Designing a minibinder for a cytochrome b5 heme-binding domain protein

The target is a cytochrome b5 heme-binding domain-containing protein from Rhodophyta.

Target sequence: MKVSSARAGKVPLKPGFSQLDWLRKKSTKIPPRPRNILLEELREHSSVGNAWTAVRGKVYDISHYLDYHPGGGPYLMMAAGKDATALFDKYHSWVNIEFMLDRMVIGTLVGNHT

Starting binder sequence: NASELTMMILQFLFYNSDDPDEIFAMMDSIFEELDDDADSPEDRRELAEVRRQVYAALEAYKKRQQ

Modelled complex:
Amino acid sequence: MKVSSARAGKVPLKPGFSQLDWLRKKSTKIPPRPRNILLEELREHSSVGNAWTAVRGKVYDISHYLDYHPGGGPYLMMAAGKDATALFDKYHSWVNIEFMLDRMVIGTLVGNHT
Amino acid sequence: NASELTMMILQFLFYNSDDPDEIFAMMDSIFEELDDDADSPEDRRELAEVRRQVYAALEAYKKRQQ
């Protein structure tokens, strides 16, 4: 019996947007050199087509993954422009987000004092 | 190709843990996600080859721990 919370939250698959299709796209990417990113700058990247998130201190560009996310682009956009560590810890069993976005790291979140 | 996917998965697994139980759990999560989406015979064959290569590497690693 296949009882999985990941399956309960999945959106219907679009042709060409499977997780394997994403891995093929990801395999052609060369990540930029990481840089320090302030929370203020992270917050500027909160729209479709220009969306970043931070998980466990790393900042990811999630713009290109939105159409591949099994929970749907709108769910992933809940993480846009913010430190989403707590959110992804809650949902990490669905997507294994750190693996899928490991080539989308653009920097380290430097949260100074505030 | 299958070799590139295999290397991506192995690099992720070994970078994030040196505990075999955690490594196997992460591997299972990754392949469960990939298998859920694989519809074409070509994709299923590629995934089967990638899984085989990842398991072979993990078997070799586990033997060195014995």

All structures and binding effects described here are computed predictions, not measurements.

1. Does Phe12Met + Glu32Arg make the association less stable? In the starting binder, our first incumbent, Phe12 on helix 1 rests against target Glu98 and Phe99, while Glu32 has no lasting contact. Result: Yes, it is predicted to become less stable. No reliable bound arrangement emerges. A flexible methionine may cover this surface less well than a flat ring, though either change could be responsible.

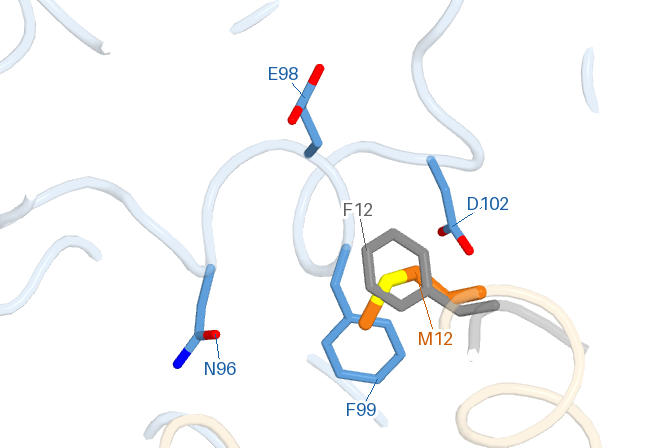
Phe12Met near target Asn96, Glu98, Phe99 and Asp102, with the old side chain gray, the new one orange and target residues blue. The close-ups each come from a single predicted structure, whose polar contacts are dashed; the text goes by what most predictions agree on, which may be fewer bonds.

2. What is the expected effect of Glu33Gln + Asp36Gly + Glu59His? On binder helix 2, Glu33 lies against target Gln19 and Asp36 forms a salt bridge with target Lys10; Glu59 makes no contact. Result: Binding is expected to improve, and this becomes the incumbent. Gln33 hydrogen-bonds to target Gln19, Tyr65 and Asn96 and nestles against Pro70 and Met100. The backbone at binder Ser29 and Ile30 also gains hydrogen bonds to target Asn96. Gly36 and His59 stay clear of the target, so the salt bridge is gone. The likeliest benefit is the neutral amide, which can donate hydrogen bonds as well as accept them, but it is not tested alone.

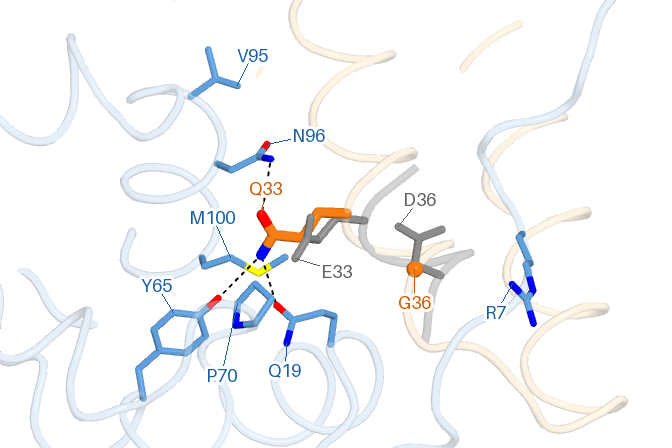
Glu33Gln and Asp36Gly, with target residues including Gln19, Tyr65, Pro70, Asn96 and Met100.

3. Should Ser29Asn + Ile30Val + Asp43Lys go into affinity maturation? Binder Ser29 and Ile30 hydrogen-bond to target Asn96, and Ile30 covers target Val95 and Phe99. Asp43, on binder helix 3, touches target Leu20 and pairs with Arg24. Result: No; predicted binding falls sharply. The binder has no dependable placement. Lysine would face a like charge in target Arg24, and valine offers less hydrophobic surface, so several causes are plausible.

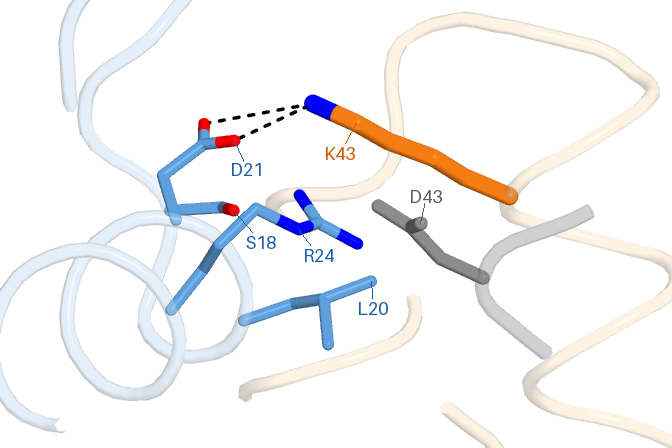
Asp43Lys beside target Ser18, Leu20, Asp21 and Arg24.

4. Does Met26Tyr + Ser29Asp destabilize the complex? Binder Met26 leans on target Val95, and Ser29 bonds to target Asn96 through both side chain and backbone. Result: Yes, modelled stability drops. Tyr26 reaches target Trp94 as well as Val95, but Asp29 keeps only the backbone bond, and binder Leu47 leaves target Leu20. The added aromatic contact apparently cannot make up for these losses.

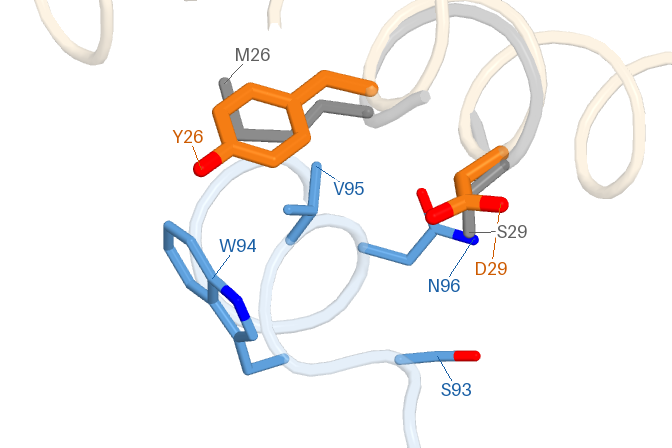
Met26Tyr and Ser29Asp near target Ser93, Trp94, Val95 and Asn96.

5. How is Asn16Phe + Asp43Trp expected to affect binding? Binder Asn16 grazes target Arg56, Trp94 and Glu98, while Asp43 meets target Leu20 and Arg24. Result: It is expected to weaken binding greatly. The model cannot settle on a complex. Both changes put bulky rings beside charged target residues, and tryptophan cannot replace the salt bridge, which may explain the decline.

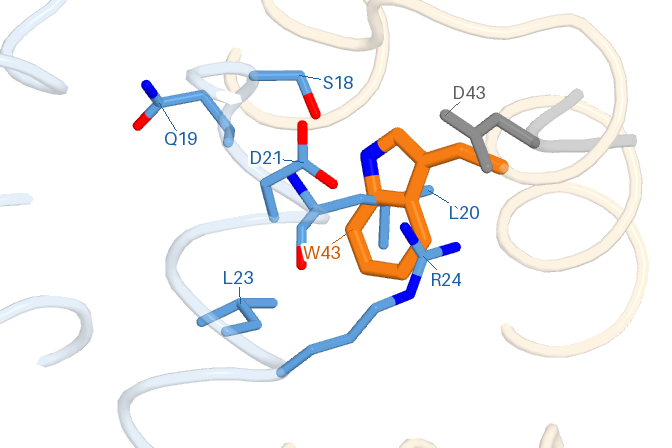
Asp43Trp overlaid on the incumbent's pose, near target Leu20, Asp21, Leu23 and Arg24.

6. Is Ser29Thr + Leu34Tyr worth carrying forward? Binder Ser29 bonds to target Asn96, and Leu34 on helix 2 sits against target Gln19, Leu23 and Met100. Result: No; it is predicted to undermine binding severely. No convincing binding mode remains. Tyrosine may be too large for the leucine's place, and threonine's extra methyl group could crowd the approach to target Asn96.

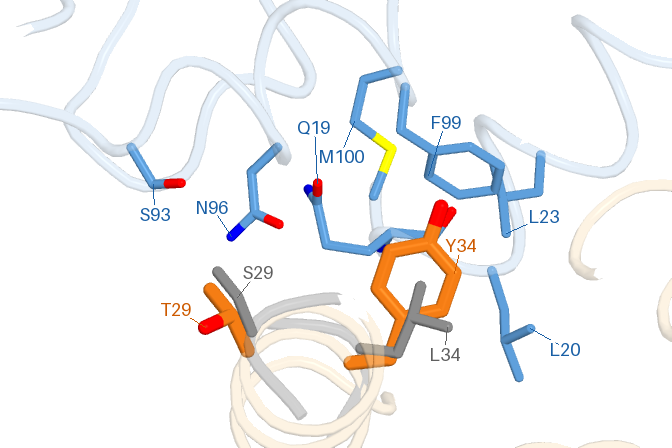
Leu34Tyr and Ser29Thr overlaid on the incumbent's pose, with target Gln19, Leu23, Asn96 and Met100.

7. Does Asp18Lys + Pro41Glu make the association less stable? Neither binder residue, Asp18 in a loop or Pro41 in helix 3, keeps contact with the target. Result: No, it is predicted to become more stable, and this is the new incumbent. The replacements also stay off the target, so contacts do not explain the gain. An effect on the binder's own fold is possible.

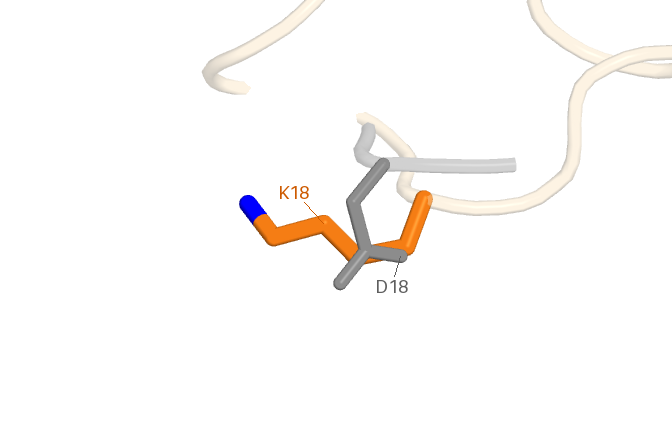
Asp18Lys, with no target residue near enough to draw.

8. What should we expect from Glu22Trp + Ile23Tyr + Ala25Val? On binder helix 2, Glu22 and Ile23 do not engage the target, and Ala25 just brushes target His92. Result: Binding is expected to diminish. Trp22 only skims target Val95, Tyr23 and Val25 make no lasting contact, and binder Ile30 loses its backbone bond to target Asn96. The larger side chains may nudge the helix out of position.

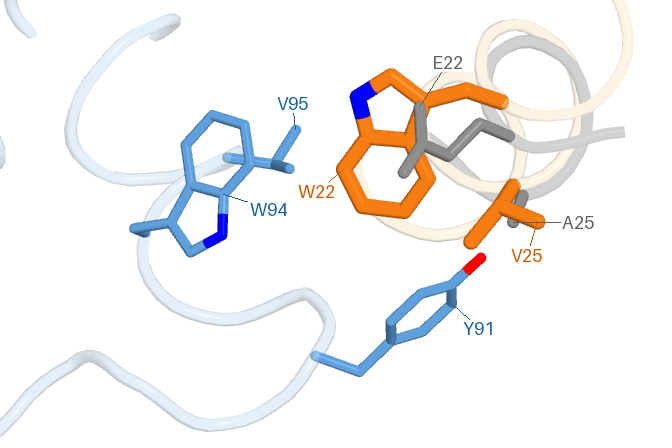
Glu22Trp and Ala25Val near target Tyr91, Trp94 and Val95.

9. Should Gln33Ser + Arg44Lys be kept? Binder Gln33 hydrogen-bonds to target Gln19, Tyr65 and Asn96, whereas Arg44 is out of contact. Result: No; modelled binding is far weaker. Ser33 makes only glancing contact with target Gln19, Pro70, Asn96 and Met100, and binder Ile30 loses its backbone bond. Lys44 remains uninvolved. Serine is polar but probably too short to reach glutamine's partners.

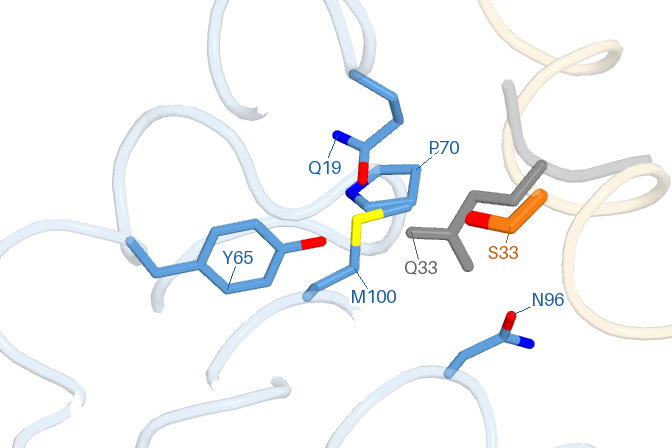
Gln33Ser among target Gln19, Tyr65, Pro70, Asn96 and Met100.

10. Does Phe12Tyr + Glu22Gln loosen the association? Binder Phe12 now covers target Val95, Glu98 and Phe99; Glu22 has no partner. Result: Yes, predicted stability declines. Tyr12 retains target Glu98 and Phe99 but loses Val95, and Gln22 gains nothing. Binder Ile30 loses its bond to target Asn96, and binder Gln33 slips off target Pro70. Even an added hydroxyl may disturb the ring's fit.

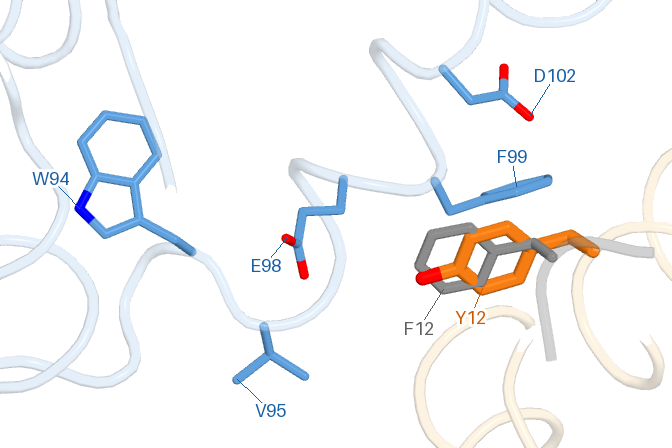
Phe12Tyr near target Trp94, Val95, Glu98, Phe99 and Asp102.

11. What is the expected effect of Ile9Leu + Asn16Gly + Leu34Ile? Binder Ile9 touches target Phe99, Asn16 now hydrogen-bonds to target Arg56 and lies against Trp94, and Leu34 meets target Gln19, Leu23 and Met100. Result: A large loss of binding is expected. The bound position becomes uncertain. Glycine removes the bonding side chain and tends to destabilize helices, while the other changes alter branching where shape may matter as much as hydrophobicity.

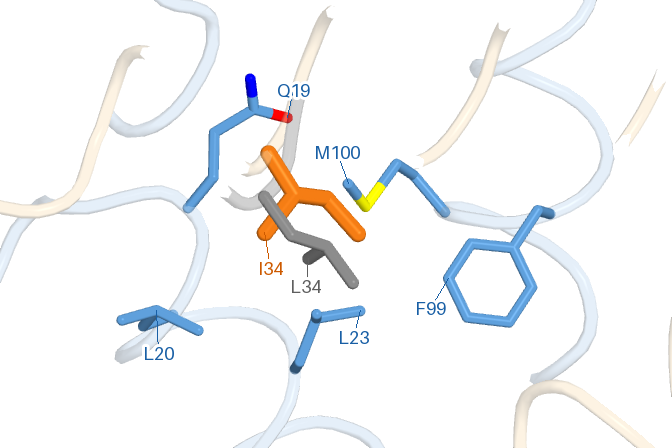
Leu34Ile beside target Gln19, Leu20, Leu23, Phe99 and Met100.

12. Should Ala25Asn + Ile30Tyr go into affinity maturation? Binder Ala25 lightly touches target His92, and Ile30 fits against target Val95 and Phe99 while its backbone bonds to Asn96. Result: No; it is predicted to harm binding badly. No trustworthy complex is obtained. With both valine and tyrosine at position 30 appearing in weaker designs, isoleucine's size may suit this spot, though the accompanying changes cloud the inference.

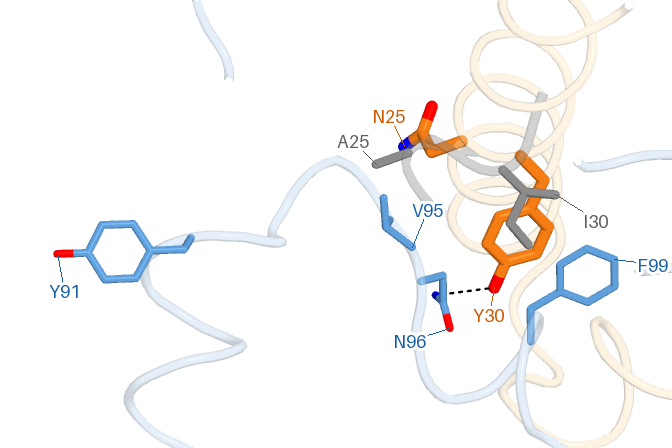
Ile30Tyr and Ala25Asn near target Tyr91, Val95, Asn96 and Phe99.

13. Does Gln33Tyr + Asp37Gln make the complex less stable? Binder Gln33 links target Gln19, Tyr65 and Asn96. One helical turn along, Asp37 touches target Ser18 and Gln19 and bonds to the Gln19 backbone. Result: Yes, much less stable in the model. Tyr33 still bonds to target Gln19, but no longer to Tyr65 or Asn96. Gln37 touches target Gln19 and Pro70 without the backbone bond. Binder Leu34 loses target Gln19 and Met100, and binder Leu47 loses target Leu20, suggesting that the larger residues push neighboring contacts apart.

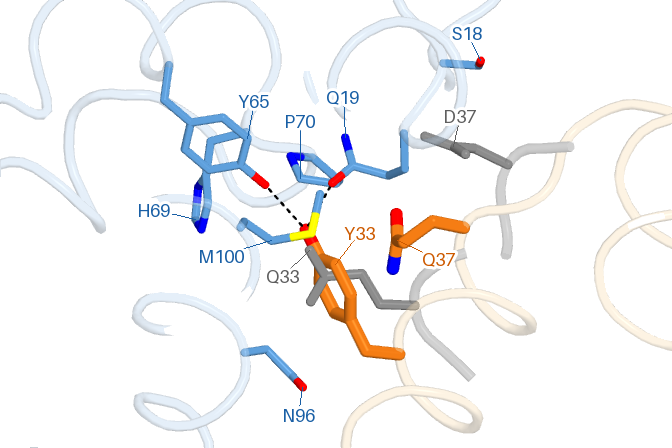
Gln33Tyr and Asp37Gln with target Ser18, Gln19, Tyr65, Pro70 and Asn96.

14. How is Met8Gln + Glu22Met + Gln33Met expected to affect binding? Binder Met8 lies along target Lys26, Ser27 and Phe99, Glu22 is free of the target, and Gln33 bonds to target Gln19, Tyr65 and Asn96. Result: Binding is expected to drop steeply. Gln8 trades its packing for a hydrogen bond to the backbone of target Leu23, and Met22 finds no partner. Met33 touches target Asn96 and Met100 without hydrogen bonding, and binder Leu34 loses target Met100. Position 33 seems to need glutamine's amide as well as its length.

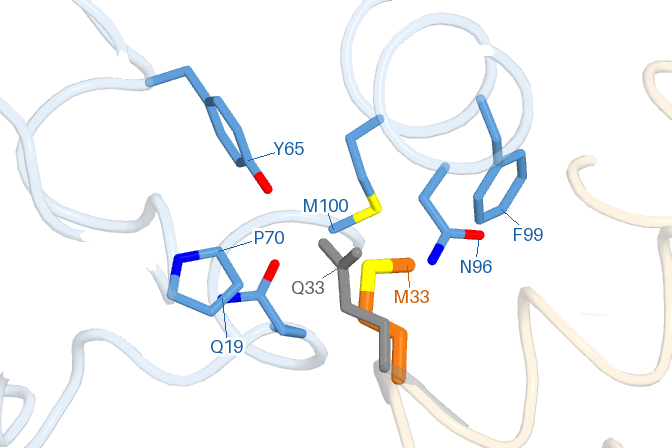
Gln33Met among target Gln19, Tyr65, Pro70, Asn96 and Met100.

15. Is Leu5Asp + Ala25Val + Leu34Tyr worth carrying forward? Binder Leu5 and Leu34 both contact target Leu23, with Leu34 also reaching Gln19 and Met100; Ala25 grazes target His92. Result: No; predicted binding is far poorer. The binder finds no secure placement. Aspartate brings charge to a hydrophobic contact and tyrosine may again crowd position 34, but their effects cannot be separated.

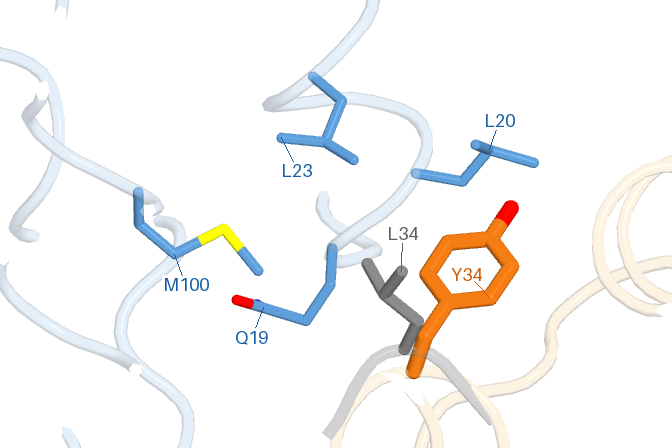
Leu34Tyr overlaid on the incumbent's pose, beside target Gln19, Leu20, Leu23 and Met100.

16. Does Met8Leu + Phe12Asp + Ala25Tyr destabilize the association? Binder Met8 touches target Lys26, Ser27 and Phe99, Phe12 covers target Val95, Glu98 and Phe99, and Ala25 skims target His92. Result: Yes, predicted stability falls greatly. No credible bound structure appears. Asp12 is a likely contributor, since it removes the ring and would place a negative charge near target Glu98.

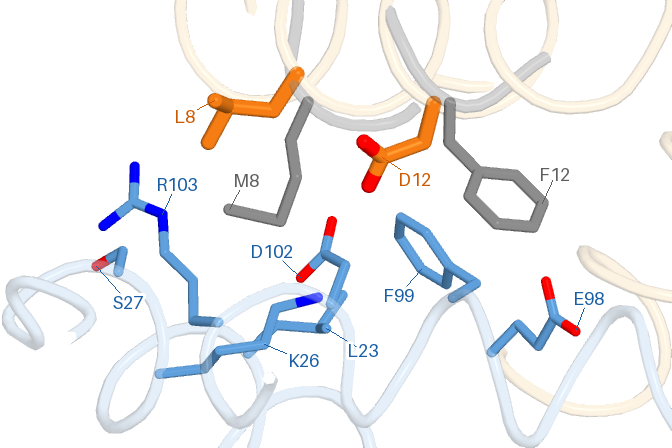
Phe12Asp and Met8Leu overlaid on the incumbent's pose, with target Lys26, Ser27, Glu98, Phe99 and Asp102.

17. What should we expect from Glu4Ala + Asn16Gln? Binder Glu4 has no regular target contact, while Asn16 bonds to target Arg56 and rests on Trp94. Result: Binding is expected to weaken. Ala4 stays uninvolved, and Gln16 loses both partners, merely brushing target Glu98. The extra methylene probably carries the amide past its bonding position.

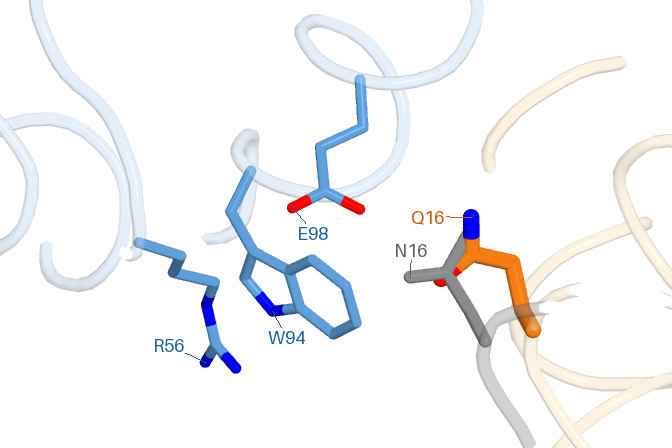
Asn16Gln near target Arg56, Trp94 and Glu98.

18. Should Ile9Met + Ala25Arg + Ile30Thr be kept? Binder Ile9 and Ile30 both contact target Phe99, Ile30 also meets Val95 and Asn96, and Ala25 lies at the edge of target His92. Result: No; modelled binding suffers heavily. The complex is left poorly defined. Smaller, polar threonine would cover the hydrophobic patch less well, although methionine's flexibility or arginine's bulk could also contribute.

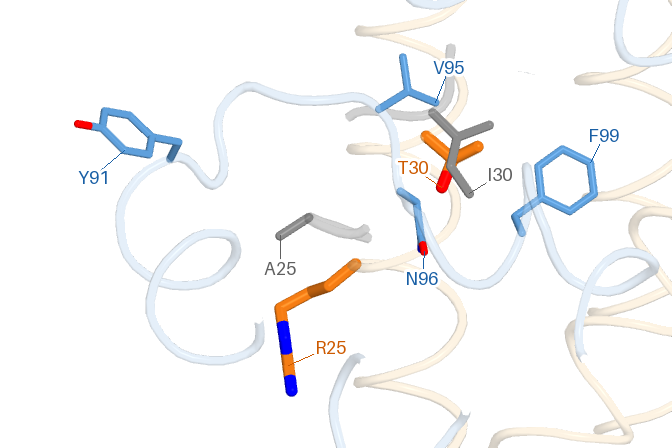
Ile30Thr and Ala25Arg near target Tyr91, Val95, Asn96 and Phe99.

19. Does Val50Ala + Gln65Val make the association less stable? Both residues lie on binder helix 3, without sustained target contact. Result: No, it is predicted to become more stable, and this becomes the incumbent. Neither new residue engages the target, and binder Leu5 loses its contact with target Leu23. The contacts do not account for the improvement.

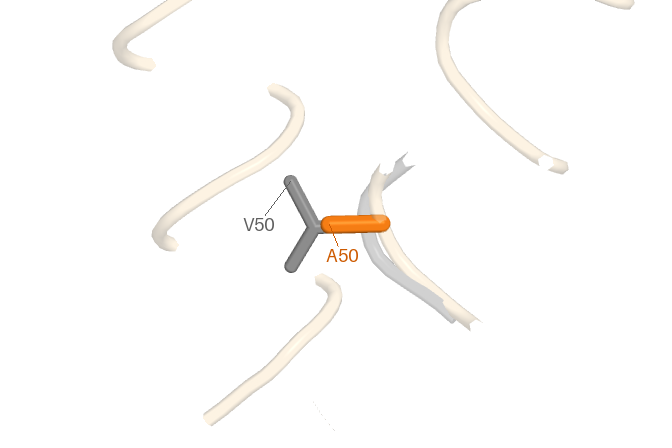
Val50Ala, with no target residue close enough to show.

The best design overall is the incumbent from trial 19, with far better predicted binding than the start and a confidently modelled interface. It carries Glu33Gln + Asp36Gly + Glu59His, Asp18Lys + Pro41Glu and Val50Ala + Gln65Val.

Final binder sequence: NASELTMMILQFLFYNSKDPDEIFAMMDSIFEQLDGDADSEEDRRELAEARRQVYAALHAYKKRVQ

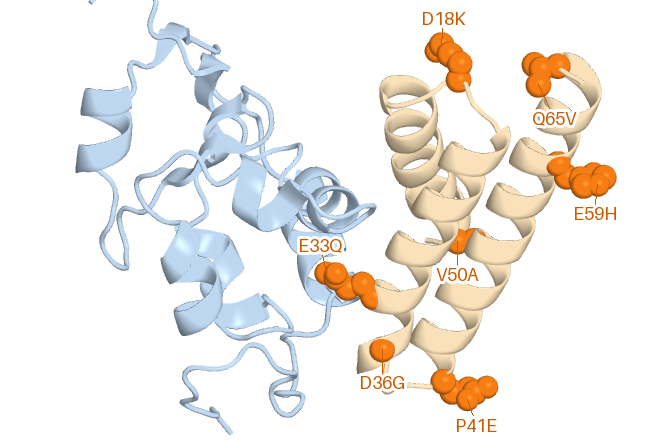
The whole final complex, with the target pale blue, the binder pale orange and side chains that differ from the start as orange spheres.

What does this target want from a binder? Every trial combines changes, so preferences at single positions are inferences. The predictions favor a polar center on helix 2. Binder position 33 is best served by glutamine, long enough to reach target Gln19, Tyr65 and Asn96 and able to hydrogen-bond with them. A small hydroxyl side chain at binder Ser29 and the backbone at positions 29 and 30 also engage target Asn96, while binder Asp37 holds the backbone of target Gln19.

Around this center, the predictions favor closely fitted hydrophobic side chains. Binder Met8, Ile9, Phe12 and Ile30 gather around target Phe99, binder Met26 covers target Trp94 and Val95, binder Leu34 meets target Leu23 and Met100, and binder Leu47 meets target Leu20. At the edges, they favor a short amide at binder Asn16 for target Arg56, a small residue at binder Ala25 beside target His92, and the acidic binder residues Asp43 and Glu46 for target Arg24.

The predictions argue against bulky rings at binder positions 30, 33, 34 and 43, positive charge facing target Arg24, and charged or polar replacements in the hydrophobic contacts. Even conservative changes at binder positions 12, 16, 29, 30 and 34 appear only in designs with weaker predicted binding, so keep these shapes intact when exploring positions away from the interface.